# Side-chain preferences of a minibinder against a Rhodobacterales Hpt domain

The target is an Hpt domain protein from Rhodobacterales. Its binding site is a mostly helical surface on which a hydrophobic patch and a tyrosine lie among charged side chains, many of them aspartates.

Target sequence: MMMQGGLDMVSGLEKIRSRFLDLLEARRQSIAHHAVQAYDGITVEDVNDNLAAARDILHQIAGTAGSLGFEELGASARFCENEIIAHLTGPDNDLALCPDGLLVQLDDFVRQCHDTAD

Starting minibinder, 74 residues: STPEEDEALEPILIAQLQEVDKQIDALRVQAAAAAAAGDTERHLDLTRQIGERRAINKVLGGQIMVIFKKKWFN

Computed backbone of the complex, before any changes:
């Protein structure tokens, strides 16, 4: 009886972590997609809406990863989120321009997601 | 190019792009100062130089994006 309850708690936590990693894979794919669409974007809206979509996904990862033992990933997500916010609130936000530094930073984060889920 | 060639090339492209970005940042400071001083000819020349460097970075960024797409898409 008591052993059953203890095993259920451990199984529940493992299921939460497994679901996080499944979501992380979907989120990695979405971030990579938004990075391509932003960089190849022709209009200000194409660029900024895709960067904003990536920012929102990064925010979700940054808010949850640390509590599940993925502290380094969560910190990296927060860093990328903040770099996107800096562009979207900065002087070039009315250009159809994805900063080259953001592309490099998003690539590094996508690789980190891939390595974490692997 | 092969994955090994891309791995060797990517950091070179990134370093070149970051150097050009530094040049753009310095030119933007100079252009703002020229505009504040009413030096219209210098401001126009600096704006032209910024445009030339942005064109270079578009080429470098395009090469980096080719590598990005290979890594994460088909």
């Amino acid at each position: 009886m008591m052993m059953q309850g203890g095993l259920d708690m451990v199984s529940g936590l493992e299921k939460i972590r497994s679901r996080f990693l499944d979501l992380l894979e979907a989120r990695r794919q979405s971030i990579a997609h938004h990075a391509v669409q932003a960089y190849d974007g022709i209009t200000v809206e194409d660029v900024n809406d895709n960067l904003a979509a990536a920012r929102d996904i990064l925010h979700q990862i940054a808010g949850t990863a640390g509590s599940l033992g993925f502290e380094e990933l969560g910190a990296s997500a927060r860093f990328c989120e903040n770099e996107i916010i800096a562009h979207l609130t900065g002087p070039d936000n009315d250009l159809a321009l994805c900063p080259d530094g953001l592309l490099v930073q998003l690539d590094d984060f996508v690789r980190q997601c891939h390595d974490t889920a692997d | 190019s092969t994955p090994e060639e891309d791995e060797a090339l990517e950091p070179i492209l990134i370093a070149q792009l970051q150097e050009v970005d530094k040049q753009i940042d310095a030119l933007r400071v100079q252009a703002a100062a020229a505009a504040a001083a009413g030096d219209t000819e210098r401001h126009l020349d600096l704006t032209r130089q910024i445009g030339e460097r942005r064109a270079i970075n578009k080429v470098l960024g395009g090469q980096i994006m080719v590598i990005f797409k290979k890594k994460w898409f088909n």

All structures and outcomes described here are computed, not measured. Each step mutates the parent, meaning the best design so far, and its mutations are carried forward only if the variant ranks higher. Mutations always refer to the binder.

## Helix 2 and the hydrophobic patch

Step 1 introduces N57R/F68Q. In the parent, N57 hydrogen-bonds to target D100, and F68 lies against target A32, A35, V36, L103 and D107. With N57R/F68Q, predicted binding weakens. R57 bonds instead to the backbone of target C98, while Q68 keeps only target L103 and D107. Reduced cover of the hydrophobic patch is a plausible cause, although either mutation could contribute.

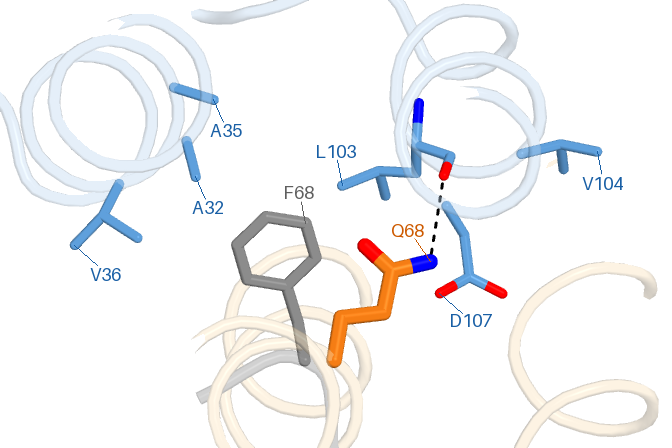
F68Q near target A32, V36, L103 and D107, with the old side chain gray, the new one orange and target residues blue. The close-ups each come from a single predicted structure, whose polar contacts are dashed; the discussion ignores those that don't recur across predictions.

Step 2, E10D/F68A, shortens a helix 1 glutamate that sits near the like charge of target D107 and removes the ring from the patch. From what the model says, the pair likely diminishes binding. Neither new residue holds a stable contact, and alanine is probably too small to fill the space the ring leaves.

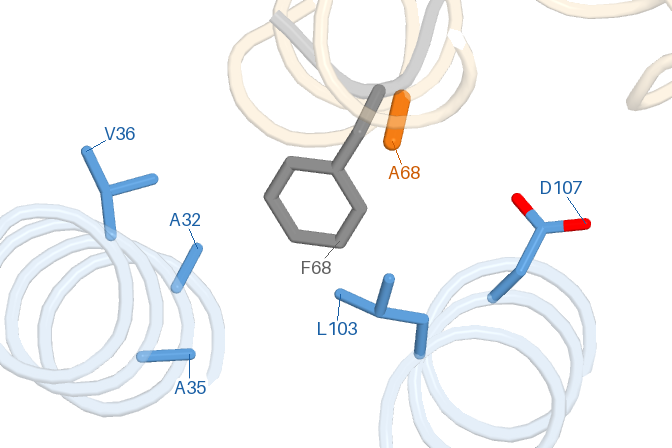
F68A beside target A32, A35, V36, L103 and D107.

Step 3, F68R/F73W, alters the same ring along with F73, which rests on target A32, H33 and V36. For this variant, the interface is predicted to bind far worse. The binder cannot be placed reliably, so its contacts are unknown. A charge on a largely nonpolar patch may be costly.

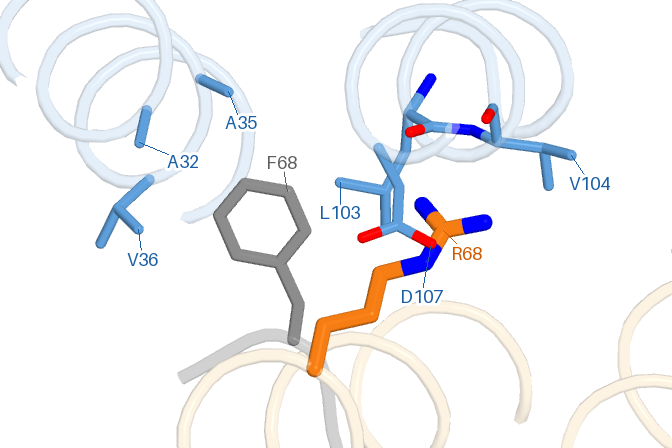
F68R superimposed on the parent's pose, with target A32, V36, L103 and D107.

## Along helix 2, from target Y39 to the patch

Step 4 makes N57H/G61I. N57 bonds to target D100, and G61 only grazes target Y39, D100 and L103. In brief, the prediction is far worse. H57 preserves the hydrogen bond, and I61 presses on target Y39 and D100. These contacts do not explain the loss, but a branched side chain replacing glycine may hinder the helix's close approach.

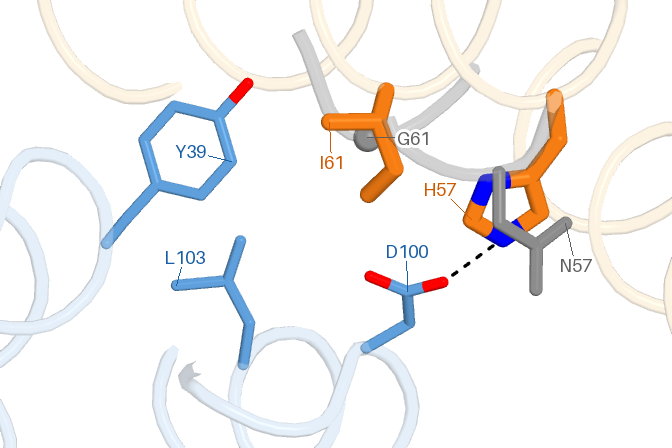
N57H/G61I with target Y39, D100 and L103.

Step 5, N57E/K69Y, replaces that asparagine and K69, which touches target V36 and forms a salt bridge with target D40. Our model suggests that the pair hinders recognition of the target. E57 puts a negative charge beside target D100, while Y69 loses the bridge and hardly reaches target V36. Both electrostatic changes are plausibly unfavorable.

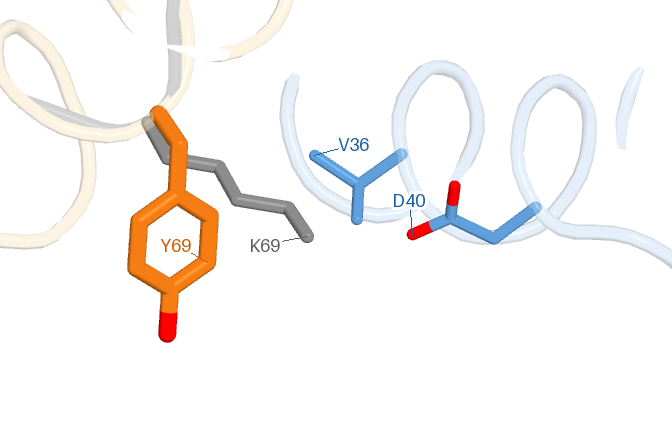
K69Y with target V36 and D40.

Step 6, G61V/F68N, changes the glycine near target Y39 and the ring on the patch. With these mutations, predicted binding weakens sharply, and no dependable binding geometry emerges. Crowding at position 61 and lost hydrophobic surface at 68 are both possible causes.

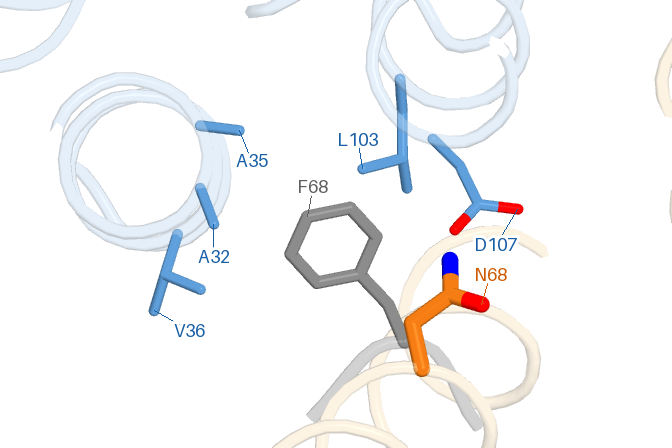
F68N overlaid on the parent's pose, among target A32, V36, L103 and D107.

Step 7 tests E10Q/K58N. E10 lies near target D107, and K58 makes a backbone hydrogen bond to target Y39. According to the model, the pair likely has no effect on binding and is not retained. Q10 skims target D107, and N58 skims target A96 and L97. Neither original side chain seems essential, unless the changes offset each other.

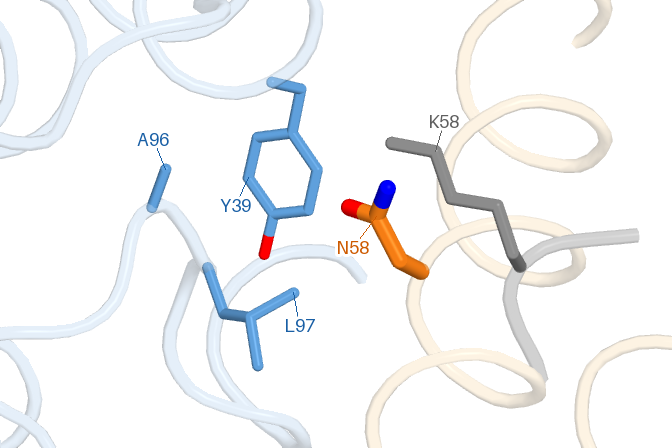
K58N near target Y39, A96 and L97.

Step 8 introduces R28H/M65V. Binder R28 forms a salt bridge with D92 in a target loop, and M65 spans target V36, Y39 and L103. The modelled interface binds worse. H28 loses the bridge, and V65 no longer reaches target V36, so shorter reach at either position could be responsible.

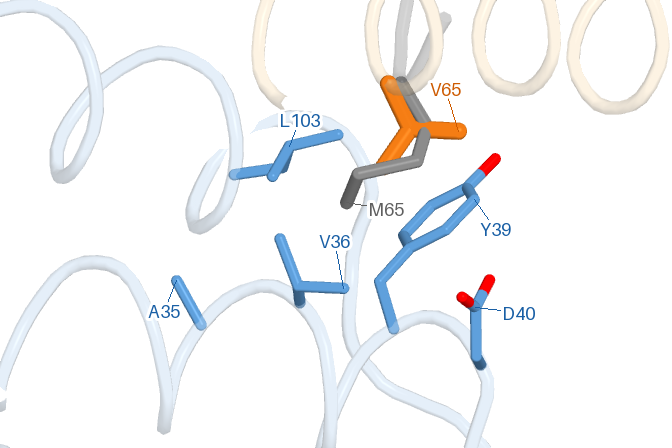
M65V with target V36, Y39 and L103.

Step 9, F68K/F73Y, changes the two phenylalanines that share target A32 and V36. The computed verdict is far worse, and the binder's placement is uncertain. As with arginine, a charge at position 68 is suspect, although the added hydroxyl at 73 is not tested separately.

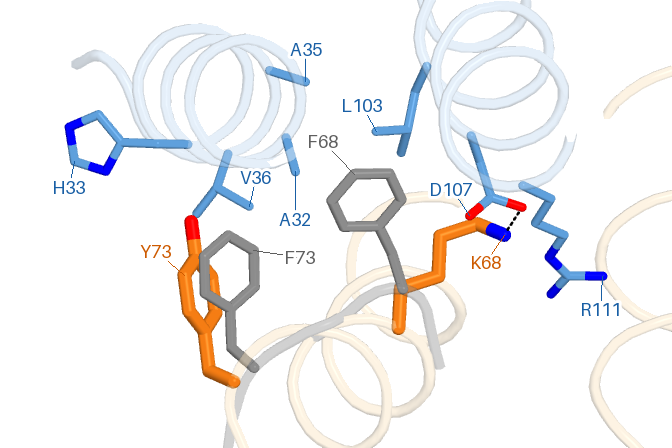
F68K/F73Y among target A32, H33, V36, L103 and D107.

Step 10 makes I14L/F68W, exchanging the isoleucine on target V104 and enlarging the ring on the patch. Our model suggests that recognition is essentially unaffected, and the parent stays. L14 makes only slight contact. W68 lies on target L103, V104 and D107, while binder K71 loses its salt bridge to target D107. Another large aromatic thus appears tolerable at position 68.

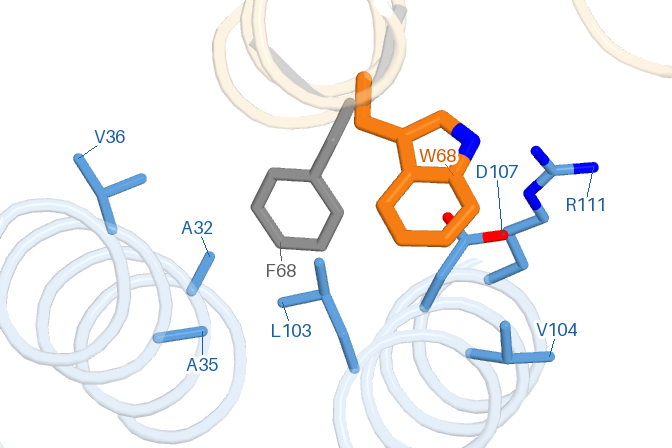
F68W with target A32, V36, L103, V104 and D107.

## Both helices, from target Y39 to R111

Step 11 tests E10H/M65L. E10 faces the like charge of target D107, and M65 covers target V36, Y39 and L103. With E10H/M65L, predicted binding improves, and the variant becomes the parent. H10 hydrogen-bonds to target D107 and leans on target R111, which gains a salt bridge from binder E7. L65 keeps target V36 and Y39, although binder K71 and W72 lose their polar bonds to target D107. Relief of repulsion, a good fit of the less flexible leucine, or both may explain the gain.

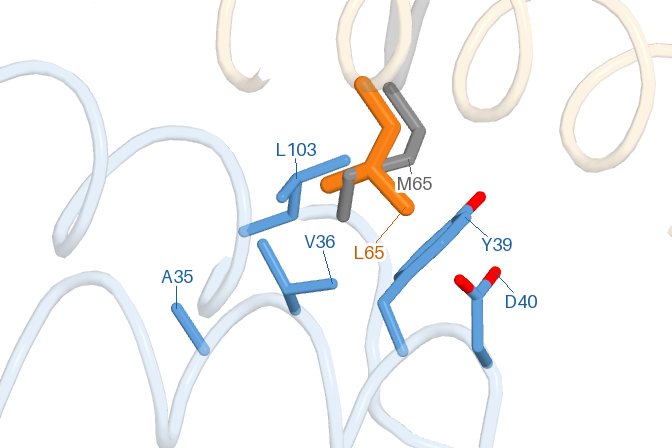
M65L beside target V36, Y39 and L103.

Step 12 adds D45K/N57L to this parent. D45 has no persistent target contact, whereas N57 now bonds to target D100 and, through its backbone, to target Y39. From what the model says, binding is likely unchanged, so neither mutation is kept. K45 remains unengaged, and L57 only brushes target D100, suggesting that the side-chain hydrogen bond at 57 is dispensable here.

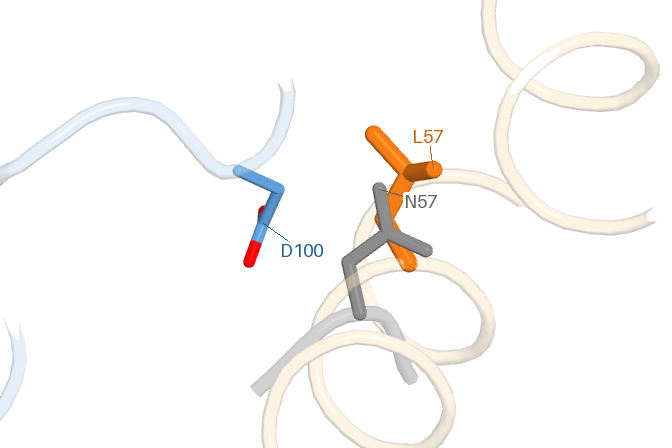
N57L next to target D100.

Step 13 introduces H10W/W72S. H10 engages target D107 and R111, and W72 lies across target R28, V110, R111 and H114. For this variant, the predicted interface binds far worse. W10 touches target D107 without the hydrogen bond, and S72 makes only a backbone bond to target R28. Losing the broad indole surface at 72 probably matters, though position 10 may share the cost.

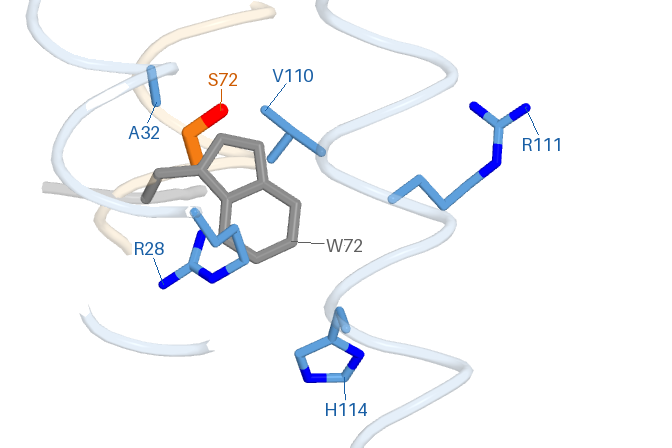
W72S with target R28, V110, R111 and H114.

Step 14, I14T/L65R, puts polar residues where I14 meets target V104 and L65 meets target V36 and Y39. In a word, the prediction is worse. T14 keeps its contact. R65 leaves target V36 and pairs with target D40, but binder K69 loses its own bridge to that aspartate. The variant seems to give up hydrophobic packing while merely exchanging salt bridges.

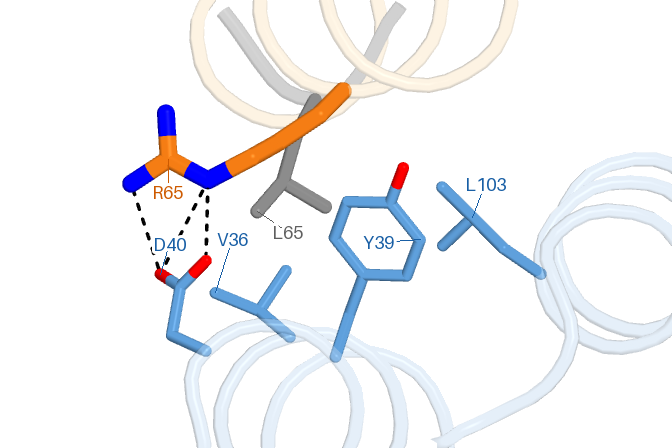
L65R near target V36, Y39, D40 and L103.

Step 15 makes N57K/L65V, at residues that share target Y39 and contact target D100 and V36, respectively. Our model suggests that the pair strongly hinders recognition. Despite its complementary charge, K57 scarcely meets target D100. V65 touches target Y39 and L103 but again misses target V36, consistent with valine being too short here.

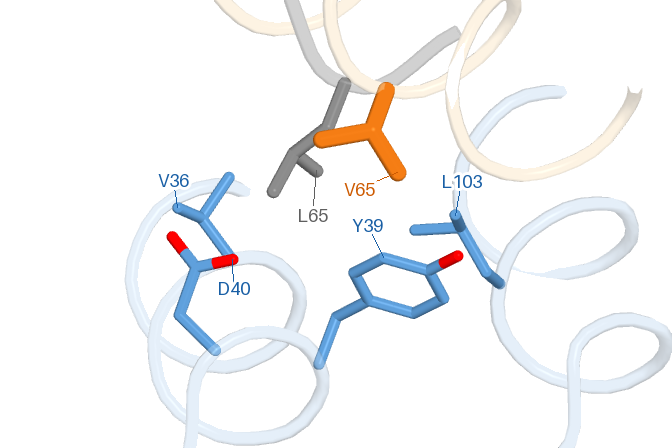
L65V among target V36, Y39, D40 and L103.

## The target helix bearing D100 and D107

Step 16 tests L17F/F68A. L17 rests on target D100, and F68 now contacts target A32, V36, D107 and V110. With L17F/F68A, predicted binding weakens greatly. F17 spreads over target D100, L103 and V104, but A68 makes little contact, and binder W72 loses target R28 and R111. Extra packing from helix 1 apparently cannot replace the ring at 68.

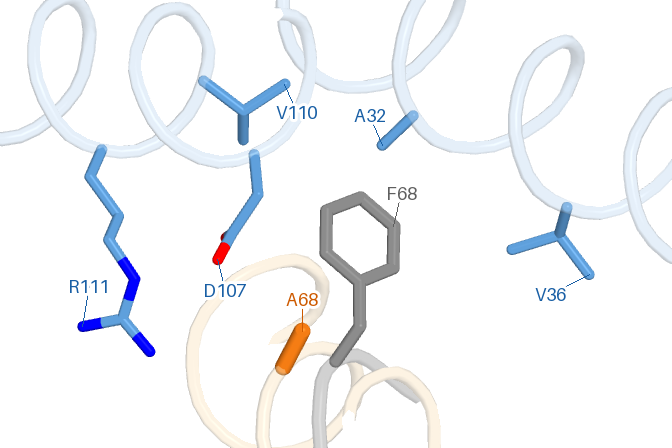
F68A with target A32, V36, D107, V110 and R111.

Step 17, H10E/L17S, returns the histidine at target D107 and R111 to glutamate and replaces the leucine against target D100. According to the model, the pair likely enhances binding, and both mutations are carried forward. S17 hydrogen-bonds to target D100, as does the backbone of binder G61. E10 forms a salt bridge with target R111, despite the nearby charge of target D107. A small hydroxyl plausibly suits an aspartate better than leucine does, although this step does not separate the mutations.

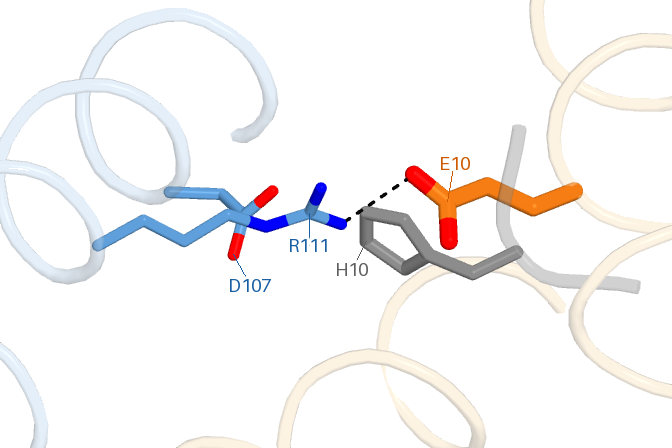
H10E beside target D107 and R111.

Step 18 introduces N57G/F68V. In the new parent, N57 makes a backbone bond to target Y39, and F68 lies on target L103, V104 and D107. The variant's interface is predicted to bind far worse. G57 has only marginal contacts, V68 retains just target D107, and binder L65 loses target V36. Valine probably underfills the site, and glycine may also loosen the helix.

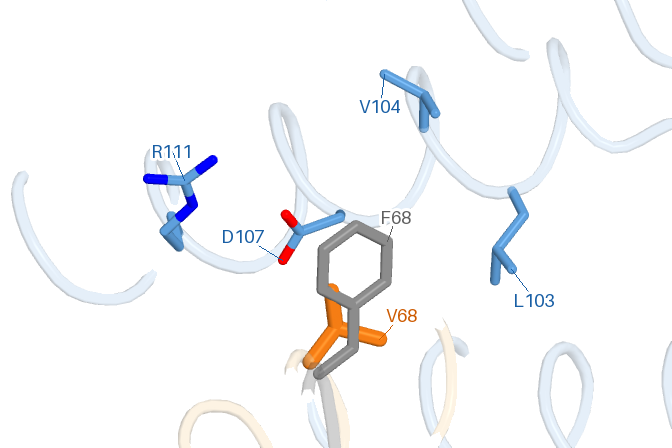
F68V with target L103, V104, D107 and R111.

Step 19, F68Q/K69N, places amides at that same ring position and at the lysine touching target V36. Summed up, the prediction is far worse. No reliable arrangement of the complex is obtained, so contacts offer no explanation, but the result agrees with the other polar substitutions at 68.

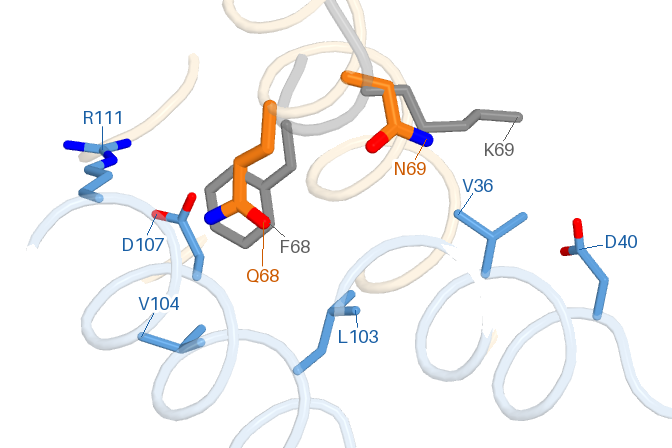
F68Q/K69N laid over the parent's pose, with target V36, D40, L103 and D107.

## The interface as a whole

The best design is the step 17 variant. It differs from the start only by L17S/M65L, ranks far above it in predicted binding, and has a confidently modelled interface.

Final sequence: STPEEDEALEPILIAQSQEVDKQIDALRVQAAAAAAAGDTERHLDLTRQIGERRAINKVLGGQILVIFKKKWFN

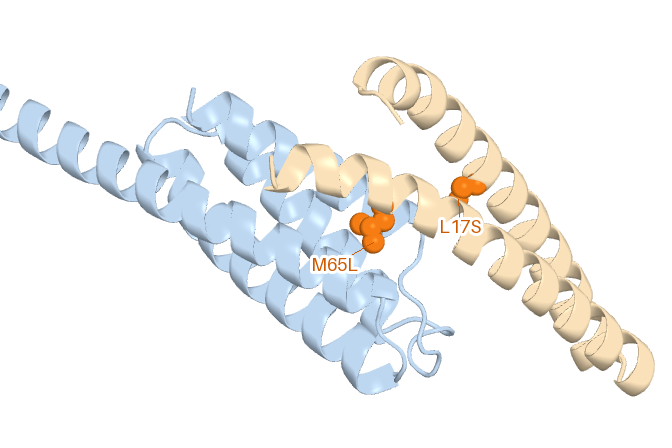
The final complex, with the target pale blue, the binder pale orange and side chains that differ from the start as orange spheres.

The predictions favor a hydrophobic face on helix 2, formed by binder L65, F68, W72 and F73, over target A32, A35, V36, Y39, L103, V104 and V110. Position 68 appears to need a large aromatic: the tryptophan variant holds level, whereas every variant with a small, polar or charged residue there ranks lower. The favored design has a leucine at 65 long enough to reach target V36, a tryptophan at 72, and a glycine at 61 where the helix passes close to the target.

Around this core, the predictions favor S17 hydrogen-bonding to target D100, in combination with L65. The best design also has salt bridges from binder E10 to target R111, binder K71 to target D107, and binder R28 and R54 to target D92. Position 10 accepts several residues, and position 57 tolerates leucine, although every variant with a charge at 57 ranks lower.

The predictions disfavor removing the rings at 68 or 72, adding branched bulk at 61, and placing valine or arginine at 65. Because every step changes two residues, these preferences are inferences, best supported at position 68, where the pattern recurs with many different partner mutations.